# Substitutions in a helical minibinder against a Streptomycetaceae kinase-domain protein

The target was a phosphoribulokinase/uridine kinase domain-containing protein from Streptomycetaceae, and the sequence used may represent one domain of it. The site comprised a loop and the short strands that follow it.

Target sequence: MTGVLAVAGGTASGKSTLAEALSLQCPESIALVHLDDYYVPAHDPLRGVWTVSAGGHAILDWNHPGSIDEAAVSAAIDMALARPGVRLVVVEGLFALTLPSVRERADWRVYVDAPDDVRLARKILRKIEVQRQDPRLSLLNYLQSGRDRHVAHVAPSRAVADLVVDGTHEGPEMLAAVLGLVGPLLSAVPDPLSDPAPAARPRRARAVTPRTHQLPAAAV

Starting minibinder, 65 residues: SKKEEFLKLIEEHMELVKASPSKEDNAAAVKEANRIIRLIKAAGLEDDEELIKAIGAVLQYLANR

Predicted structure:
Amino acid sequence: MTGVLAVAGGTASGKSTLAEALSLQCPESIALVHLDDYYVPAHDPLRGVWTVSAGGHAILDWNHPGSIDEAAVSAAIDMALARPGVRLVVVEGLFALTLPSVRERADWRVYVDAPDDVRLARKILRKIEVQRQDPRLSLLNYLQSGRDRHVAHVAPSRAVADLVVDGTHEGPEMLAAVLGLVGPLLSAVPDPLSDPAPAARPRRARAVTPRTHQLPAAAV
Amino acid sequence: SKKEEFLKLIEEHMELVKASPSKEDNAAAVKEANRIIRLIKAAGLEDDEELIKAIGAVLQYLANR
Repeated sequence: MTGVLAVAGGTASGKSTLAEALSLQCPESIALVHLDDYYVPAHDPLRGVWTVSAGGHAILDWNHPGSIDEAAVSAAIDMALARPGVRLVVVEGLFALTLPSVRERADWRVYVDAPDDVRLARKILRKIEVQRQDPRLSLLNYLQSGRDRHVAHVAPSRAVADLVVDGTHEGPEMLAAVLGLVGPLLSAVPDPLSDPAPAARPRRARAVTPRTHQLPAAAV
Repeated sequence: SKKEEFLKLIEEHMELVKASPSKEDNAAAVKEANRIIRLIKAAGLEDDEELIKAIGAVLQYLANR
């Protein structure tokens, strides 16, 4: 029995770290597909959505779901599911719950939620400390378009998640929450003479779970 | 043909873009390029190499000025 887990969330929410940590739990059994690998190439402009950078130059809109090659993503998921020994394919990216070709194939839907100010701070610190680059253009692009793109295309997808994970929590706590969701699939031993492995899908409709309600600013 | 119509539309757009005096006009030009791209995709012509090259030239010009 195999399943698909979609992991979405904003830039610097913790979604990639969580997906990588999960894959390391069962390296032979978990395949990881990063949506960031499937943006349309610059030499194929008819498949992407375009914008202008803060400097005024035409660029691919990296923050628009229309710039992801959905056919290539679907093929990557198919290839991952076909690998011998794989029991879970994790599809991670900004648009993992936005793109119908991923969302509709997901047996579990996770959104990693972190406040906008925390995500921005993390992104800028990474730019400075890890990448050793001037963060000025990143801030300008965020103010010009990045924030609005997140509000339009990423944040609304939280509503379709089966589980909302707090991206400000410690890594082991975040991992434990997701293992509680997909763990039965990973620990199940297939037996051809018994019932199929438990359903990979959640037991309840997504809209019933209170994972999208957080107290407004008073709770933060 | 639809292809010839799109090639003409792209050529006309490139002429207008080149007549534009500054890169402040690039946002509007990119918006029009996206509109043309949507029309090409709706016609099923998104894999046509001539159309890819023509629109790519517009976008490359807007990327470099």

All structures and effects on binding described here were computed, not measured.

In the starting model, the binder met the target mainly through its second and third helices. Binder residues Ile37, Ile40, Ile52 and Ile55 gathered around Leu46 of the target loop, and binder Asp47 formed a salt bridge with target Arg47. Binder residues Val30, Asn34 and Leu59 lay against Trp50 on a target strand.

Each design was made from, and compared with, the best one so far, called the working design. Below, target residues are labelled as such, and all others belong to the binder.

## Val30Ile/Ile52Lys/Ile55Met

Val30, in helix 2, rested against target Trp50, Thr51, Val52 and Ala58, while Ile52 and Ile55, in helix 3, covered target Pro45 and Leu46. The three substitutions together were predicted to improve binding, and this became the working design.

Ile30 kept the same partners, whereas Lys52 and Met55 retained only target Leu46. The extra carbon of isoleucine may have filled the space over the strands more fully, but its effect was not isolated.

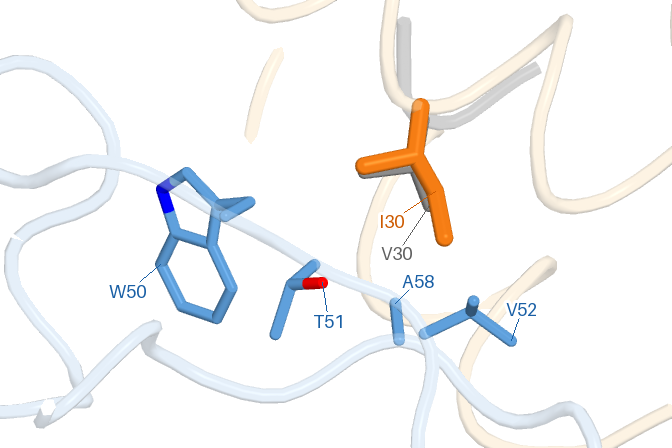
Val30Ile is shown with the old side chain in gray, the new one in orange, and target Trp50, Thr51, Val52 and Ala58 in blue. The close-ups each come from a single predicted structure, whose polar contacts are dashed; some don't hold up in repeat predictions, and the text doesn't count them.

## His13Leu/Ala29Ile/Leu59Phe

His13 in helix 1 and Ala29 in helix 2 had no consistent contact with the target, and Leu59 in helix 3 touched target Trp50. This design was a better predicted binder, and all three substitutions were carried forward.

Leu13 and Ile29 stayed out of the interface, but Phe59 reached target Pro45, Trp50 and Ala58. Lys41 gained a hydrogen bond to the backbone of target Arg47, and Lys52 and Met55 met target Pro45. The backbone hydrogen bonds from Leu62 and Ala63 to target Ala58 and His57 were lost. A ring spanning loop and strands is a plausible source of the gain, although the other two substitutions may have helped the binder's fold.

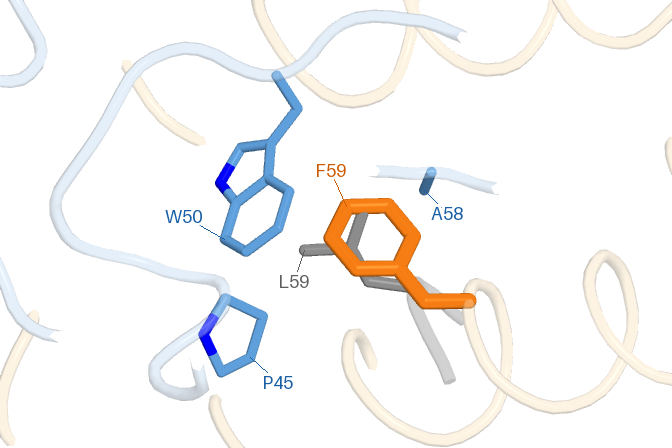
Leu59Phe is shown with target Pro45, Trp50 and Ala58.

## Leu45Gln

Leu45, in the loop between helices 2 and 3, only grazed target Leu46. Glutamine was predicted to be tolerated, with essentially no change, and was not adopted.

Gln45 made the same marginal contact, and Lys52 lost its contact with target Pro45. The position probably lay too far toward the rim for its polarity to matter.

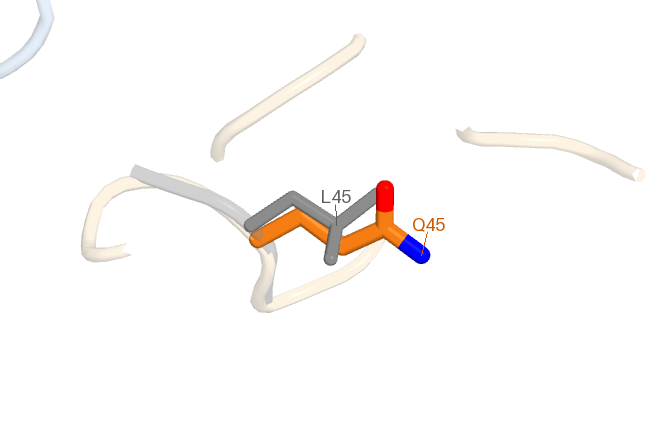
Leu45Gln is shown with no target residue near enough to be drawn.

## Lys31Glu

Lys31, in helix 2, had no lasting contact with the target. Reversing its charge was predicted to be advantageous, and Glu31 entered the working design.

The glutamate merely brushed target Trp50, which does not explain the gain. Longer-range electrostatics or an effect on the helix may have contributed.

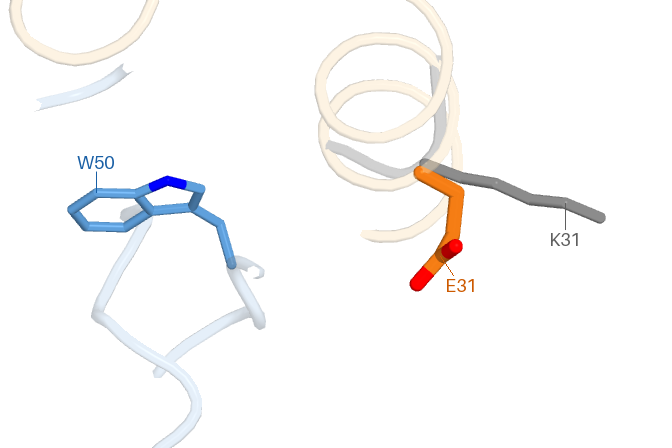
Lys31Glu is shown beside target Trp50.

## Phe59Ala

This substitution removed the ring that lay against target Pro45, Trp50 and Ala58. It was predicted to be severely damaging, and Phe59 was retained.

Ala59 touched only target Trp50. Ala33, Ile37 and Met55 also came into contact with that tryptophan, evidently without compensating. As a lone substitution, this showed the importance of the side chain at 59, probably because a methyl group cannot cover the nonpolar surface between the target's loop and strands.

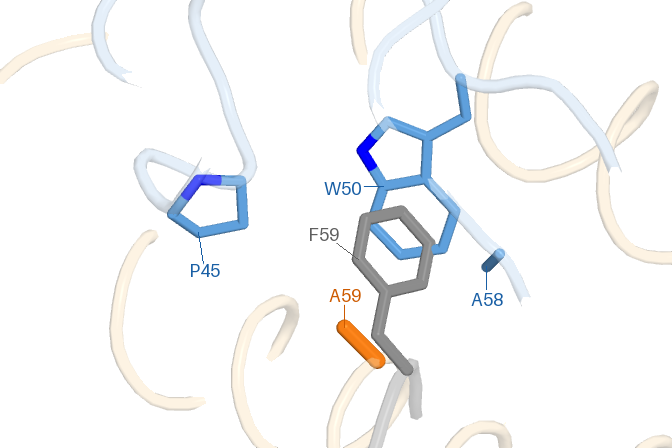
Phe59Ala is shown with target Pro45, Trp50 and Ala58.

## Ile29Gln/Ile30Val/Glu46Pro

Ile29 lay outside the interface, Ile30 sat on the target strands, and Glu46, in the binder loop, lightly touched target Leu46 and Arg47. The combination gave a far poorer predicted binder and was discarded.

Gln29 made no regular target contact, Val30 kept the isoleucine's partners, and Pro46 grazed only target Leu46. Asp47 lost its salt bridge to target Arg47, and Phe59 no longer reached target Ala58. Proline restricts the backbone and may have displaced the adjacent aspartate, but the loss of nonpolar bulk at 29 and 30 could also have mattered.

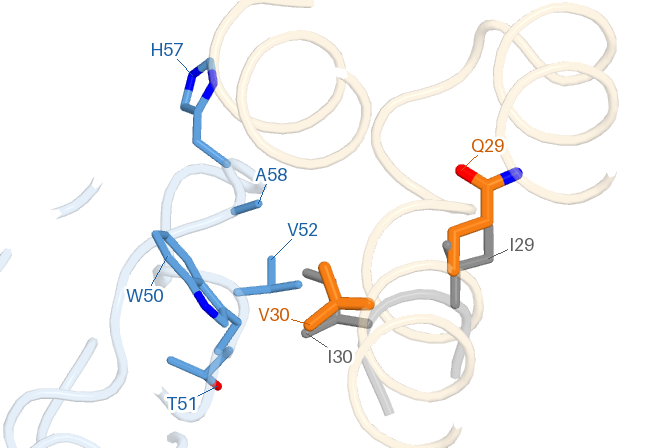
Ile30Val and Ile29Gln are shown with target Trp50, Thr51, Val52, His57 and Ala58.

## Lys23Pro/Lys52Ile/Phe59Leu

In the working design, Lys23 of helix 2 formed a hydrogen bond to the backbone of target Gly55. Lys52 touched target Leu46 and formed a salt bridge with target Asp44, and Phe59 spanned loop and strands. Replacing all three was predicted to impair binding, so none of the changes was kept.

Pro23 lost the hydrogen bond, and Ile52 exchanged the salt bridge for contact with target Pro45. Leu59 held target Pro45 and Trp50 but not target Ala58. The backbone of Ala63 regained its bond to target His57, which apparently did not offset these losses.

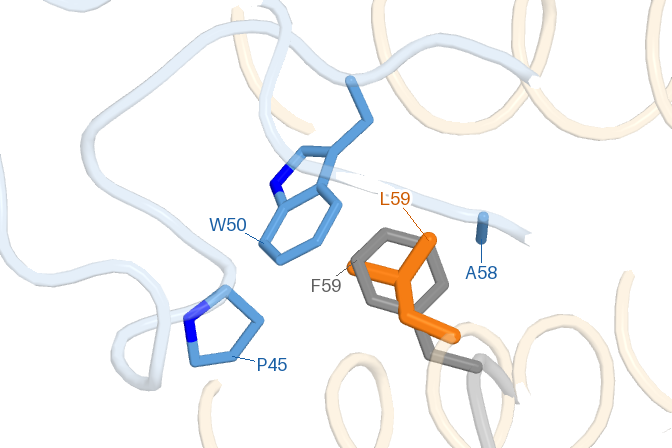
Phe59Leu is shown with target Pro45, Trp50 and Ala58.

## Asn34Lys/Leu51Phe/Phe59Trp

Asn34, in helix 2, lay against target Trp50 and formed a hydrogen bond to its backbone. Leu51, in helix 3, just reached target Leu46, and Phe59 covered target Pro45, Trp50 and Ala58. Enlarging all three was predicted to impair binding greatly, and the working design stood.

The complex could not be modelled reliably, so no new contacts could be assigned. Loss of the asparagine's hydrogen bond and crowding around target Trp50 are both possible causes.

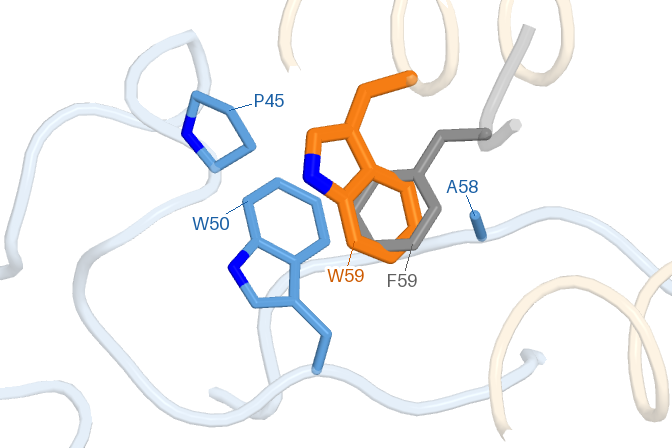
Phe59Trp is shown with target Pro45, Trp50 and Ala58.

## Ala27Val/Ile30Met/Phe59Tyr

Ala27, in helix 2, skimmed target Val52, while Ile30 and Phe59 shared target Trp50 and Ala58 among their partners. This design was about as good a predicted binder as the working design and did not replace it.

Val27 had no stable target contact, but Met30 and Tyr59 preserved the packing of their predecessors, and Tyr59 added a hydrogen bond to the backbone of target Pro45. Asn26 and Asn34 gained contacts with target Val52 and Val49, respectively, while Asn26 and Lys41 lost their hydrogen bonds to the target backbone. Methionine and tyrosine seemed to fit, though gains and losses may have cancelled.

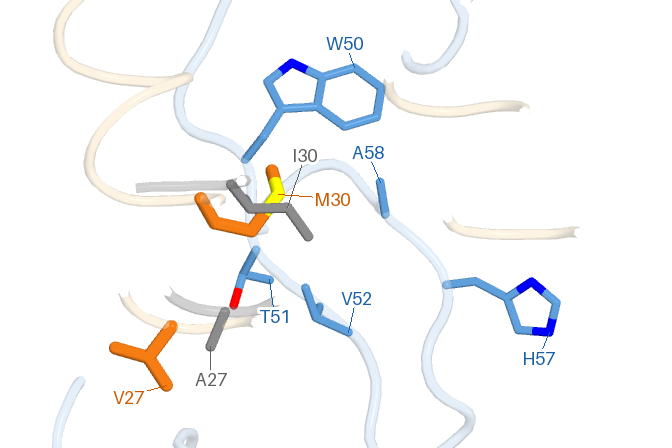
Ile30Met and Ala27Val are shown with target Trp50, Thr51, Val52, His57 and Ala58.

## Asn34Trp

Here Asn34, which engaged target Trp50 through both packing and a backbone hydrogen bond, was changed alone. Tryptophan was predicted to be highly damaging and was rejected.

No dependable binding arrangement emerged. A short amide can approach a strand closely and pair with its exposed backbone groups, and a bulky indole probably could neither fit that space nor reproduce the bond.

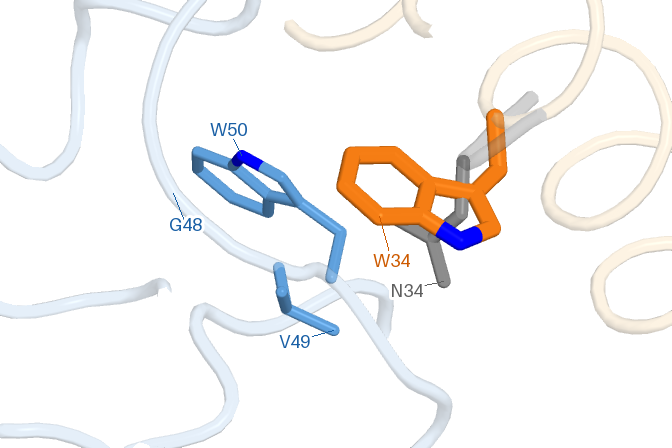
Asn34Trp is shown with target Gly48, Val49 and Trp50.

## Ala27Leu

Ala27 made only glancing contact with target Val52. Leucine was predicted to leave binding about unchanged, and the alanine stayed.

Leu27 did settle against target Val52, and Asn34 gained contact with target Val49. The added packing brought no evident benefit, perhaps because it lay at an exposed edge of the site.

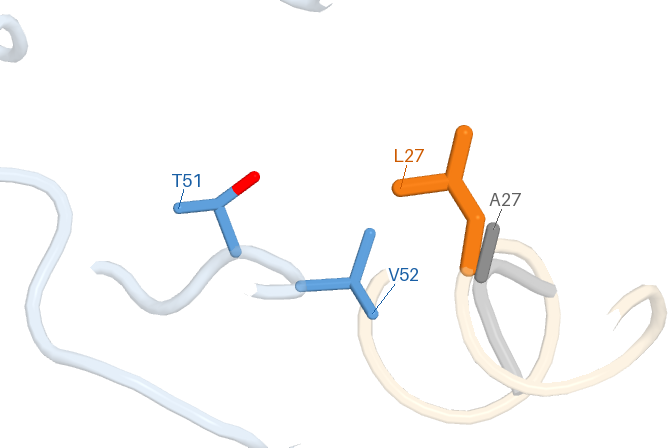
Ala27Leu is shown with target Thr51 and Val52.

## Ile40Val

Ile40, in helix 2, was one of the side chains surrounding target Leu46. Shortening it by one carbon was predicted to improve binding, and Val40 was carried forward.

The valine scarcely reached target Leu46. Elsewhere, Asn34 gained contact with target Val49 and Glu46 came to lie against target Arg47, while Lys41 lost its hydrogen bond to that arginine's backbone. The smaller residue may have let the target loop seat more comfortably, making the benefit indirect.

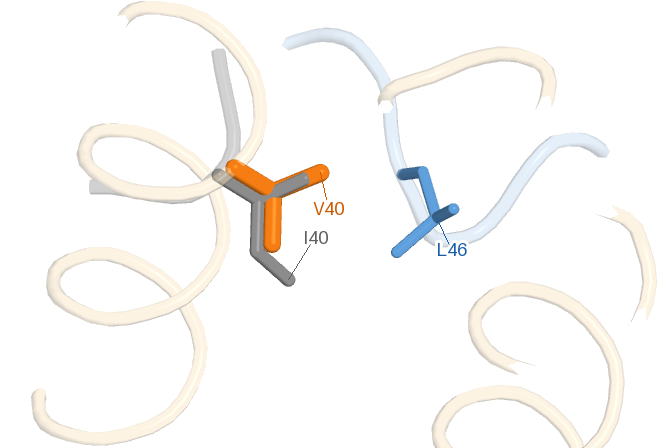
Ile40Val is shown beside target Leu46.

## Ile30Val/Lys52Ile/Phe59Leu

Three positions reverted to their starting residues. Ile30 had covered the target strands, Lys52 target Pro45 and Leu46, and Phe59 target Pro45, Trp50 and Ala58. The result was a poorer predicted binder and was set aside.

Ile52 kept the lysine's partners, but neither Val30 nor Leu59 reached target Ala58, and Leu59 also lost target Pro45. The contacts recently gained by Asn34 and Glu46 disappeared, while the backbone hydrogen bonds of Leu62 and Ala63 returned. This suggested that fuller packing at 30 and 59 was worth more than those bonds near the binder's C-terminus.

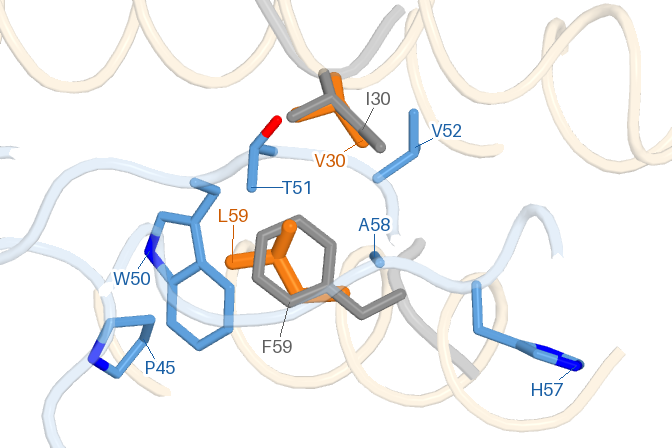
Ile30Val and Phe59Leu are shown with target Pro45, Trp50, Thr51, Val52, His57 and Ala58.

## Glu46Tyr

Glu46, in the binder loop, lay against target Arg47. Tyrosine at this position was predicted to be damaging, and the glutamate was kept.

Tyr46 touched the same arginine, so the contacts alone did not account for the loss. A negative charge near the guanidinium group may have been useful even without a direct salt bridge.

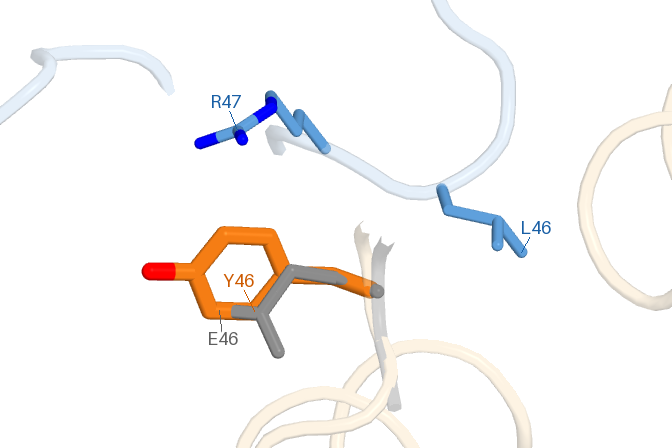
Glu46Tyr is shown with target Leu46 and Arg47.

## Asn34His/Asp47Leu/Leu62Tyr

Asn34 touched target Val49 and Trp50 and bonded to the latter's backbone. Asp47 paired with target Arg47, and Leu62, in helix 3, brushed target Gly56 and His57. Together the substitutions were predicted to impair binding severely, and they were dropped.

The binder could not be placed on the target with confidence. Disturbing a backbone hydrogen bond and a salt bridge at once is a likely explanation, although the individual effects were not separated.

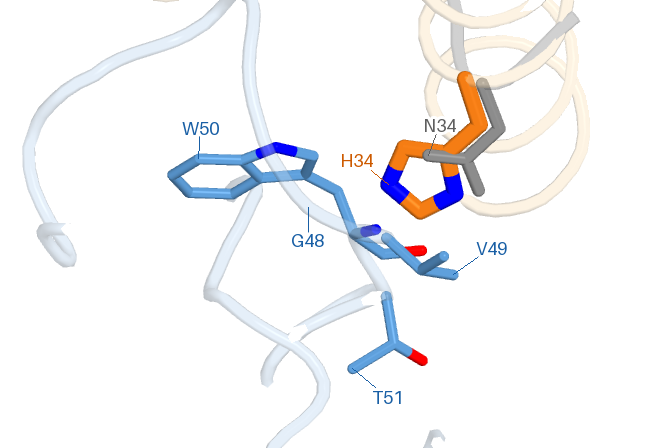
Asn34His is shown with target Gly48, Val49, Trp50 and Thr51, with the variant overlaid on the earlier design's pose.

## Asn34Met/Met55Tyr/Ala63Gln

Asn34 held its hydrogen bond to target Trp50, Met55 covered target Pro45 and Leu46, and Ala63, in helix 3, made slight contact with target His57. This design was a much poorer predicted binder and was not taken further.

Its position on the target was uncertain. Methionine is flexible but lacks the asparagine's amide, so the result was consistent with a need for that hydrogen bond. Tyr55 might also have crowded the target loop.

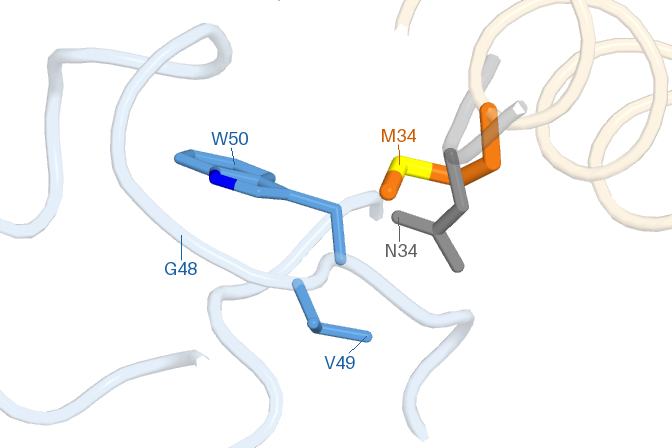
Asn34Met is shown with target Gly48, Val49 and Trp50.

## Ala27Leu with Val40 present

Ala27 still only skimmed target Val52 in the working design, which now carried Val40. Leucine was predicted to be tolerated without benefit and was left out.

As before, Leu27 rested on target Val52. The same outcome in two backgrounds suggested that this contact added little.

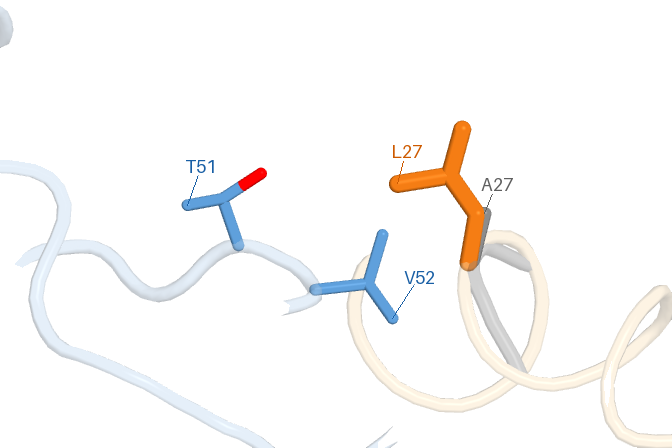
Ala27Leu is shown next to target Thr51 and Val52.

## Ile30Lys/Asn34Trp/Lys52Trp

Ile30 lay over the target strands, Asn34 engaged target Val49 and Trp50, and Lys52 touched target Pro45 and Leu46. The set was predicted to be strongly damaging, leaving the working design unchanged.

No reliable model of the complex was obtained. Asn34Trp had produced such a result alone and may have sufficed here. A charge on the largely nonpolar patch beneath position 30 could have added to the loss.

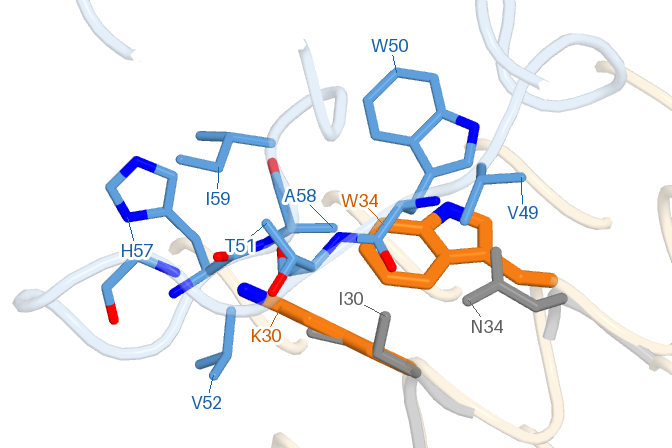
Asn34Trp and Ile30Lys are shown overlaid on the earlier design's pose, with target residues including Val49, Trp50, Thr51, Val52 and Ala58.

## The best design and what the target favored

The best design was the one obtained with Ile40Val, carrying His13Leu/Ala29Ile/Val30Ile/Lys31Glu/Ile40Val/Ile52Lys/Ile55Met/Leu59Phe in all. It was a far better predicted binder than the starting design, and its interface was modelled with confidence.

Final sequence: SKKEEFLKLIEELMELVKASPSKEDNAAIIEEANRIIRLVKAAGLEDDEELKKAMGAVFQYLANR

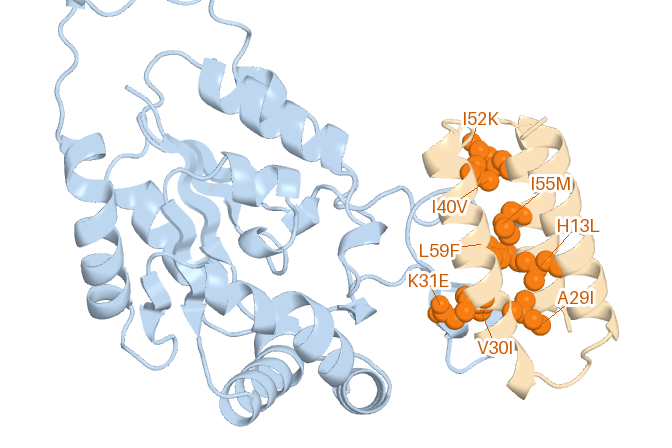
The final complex is shown with the target in pale blue, the binder in pale orange, and side chains that differ from the start as orange spheres.

The predictions favored an interface built around target Trp50 by binder positions 30, 34 and 59. At 59 they favored an aromatic ring that also reached target Pro45 and Ala58: phenylalanine, with tyrosine tolerated in one combination. At 30 they favored a nonpolar side chain larger than valine, isoleucine or perhaps methionine, although this position was never changed alone. At 34 they favored asparagine, bonded to the target backbone. Every design that replaced it fared far worse, but only tryptophan was tested singly.

Along the target loop, the favored design covered target Pro45 and Leu46 with Ile37, Lys52 and Met55, had the smaller valine at 40, and placed acidic Glu46 and Asp47 beside target Arg47. At the other end of the site, Lys23 and Asn26 bonded to the backbones of target Gly55 and Gly56. Glutamate was preferred to lysine at 31, for reasons the contacts did not reveal.

The predictions argued against replacing Asn34, shrinking the side chain at 59, or giving up the acidic residues at 46 and 47. They offered no reward for extra bulk at 27, where a new contact did not translate into better predicted binding.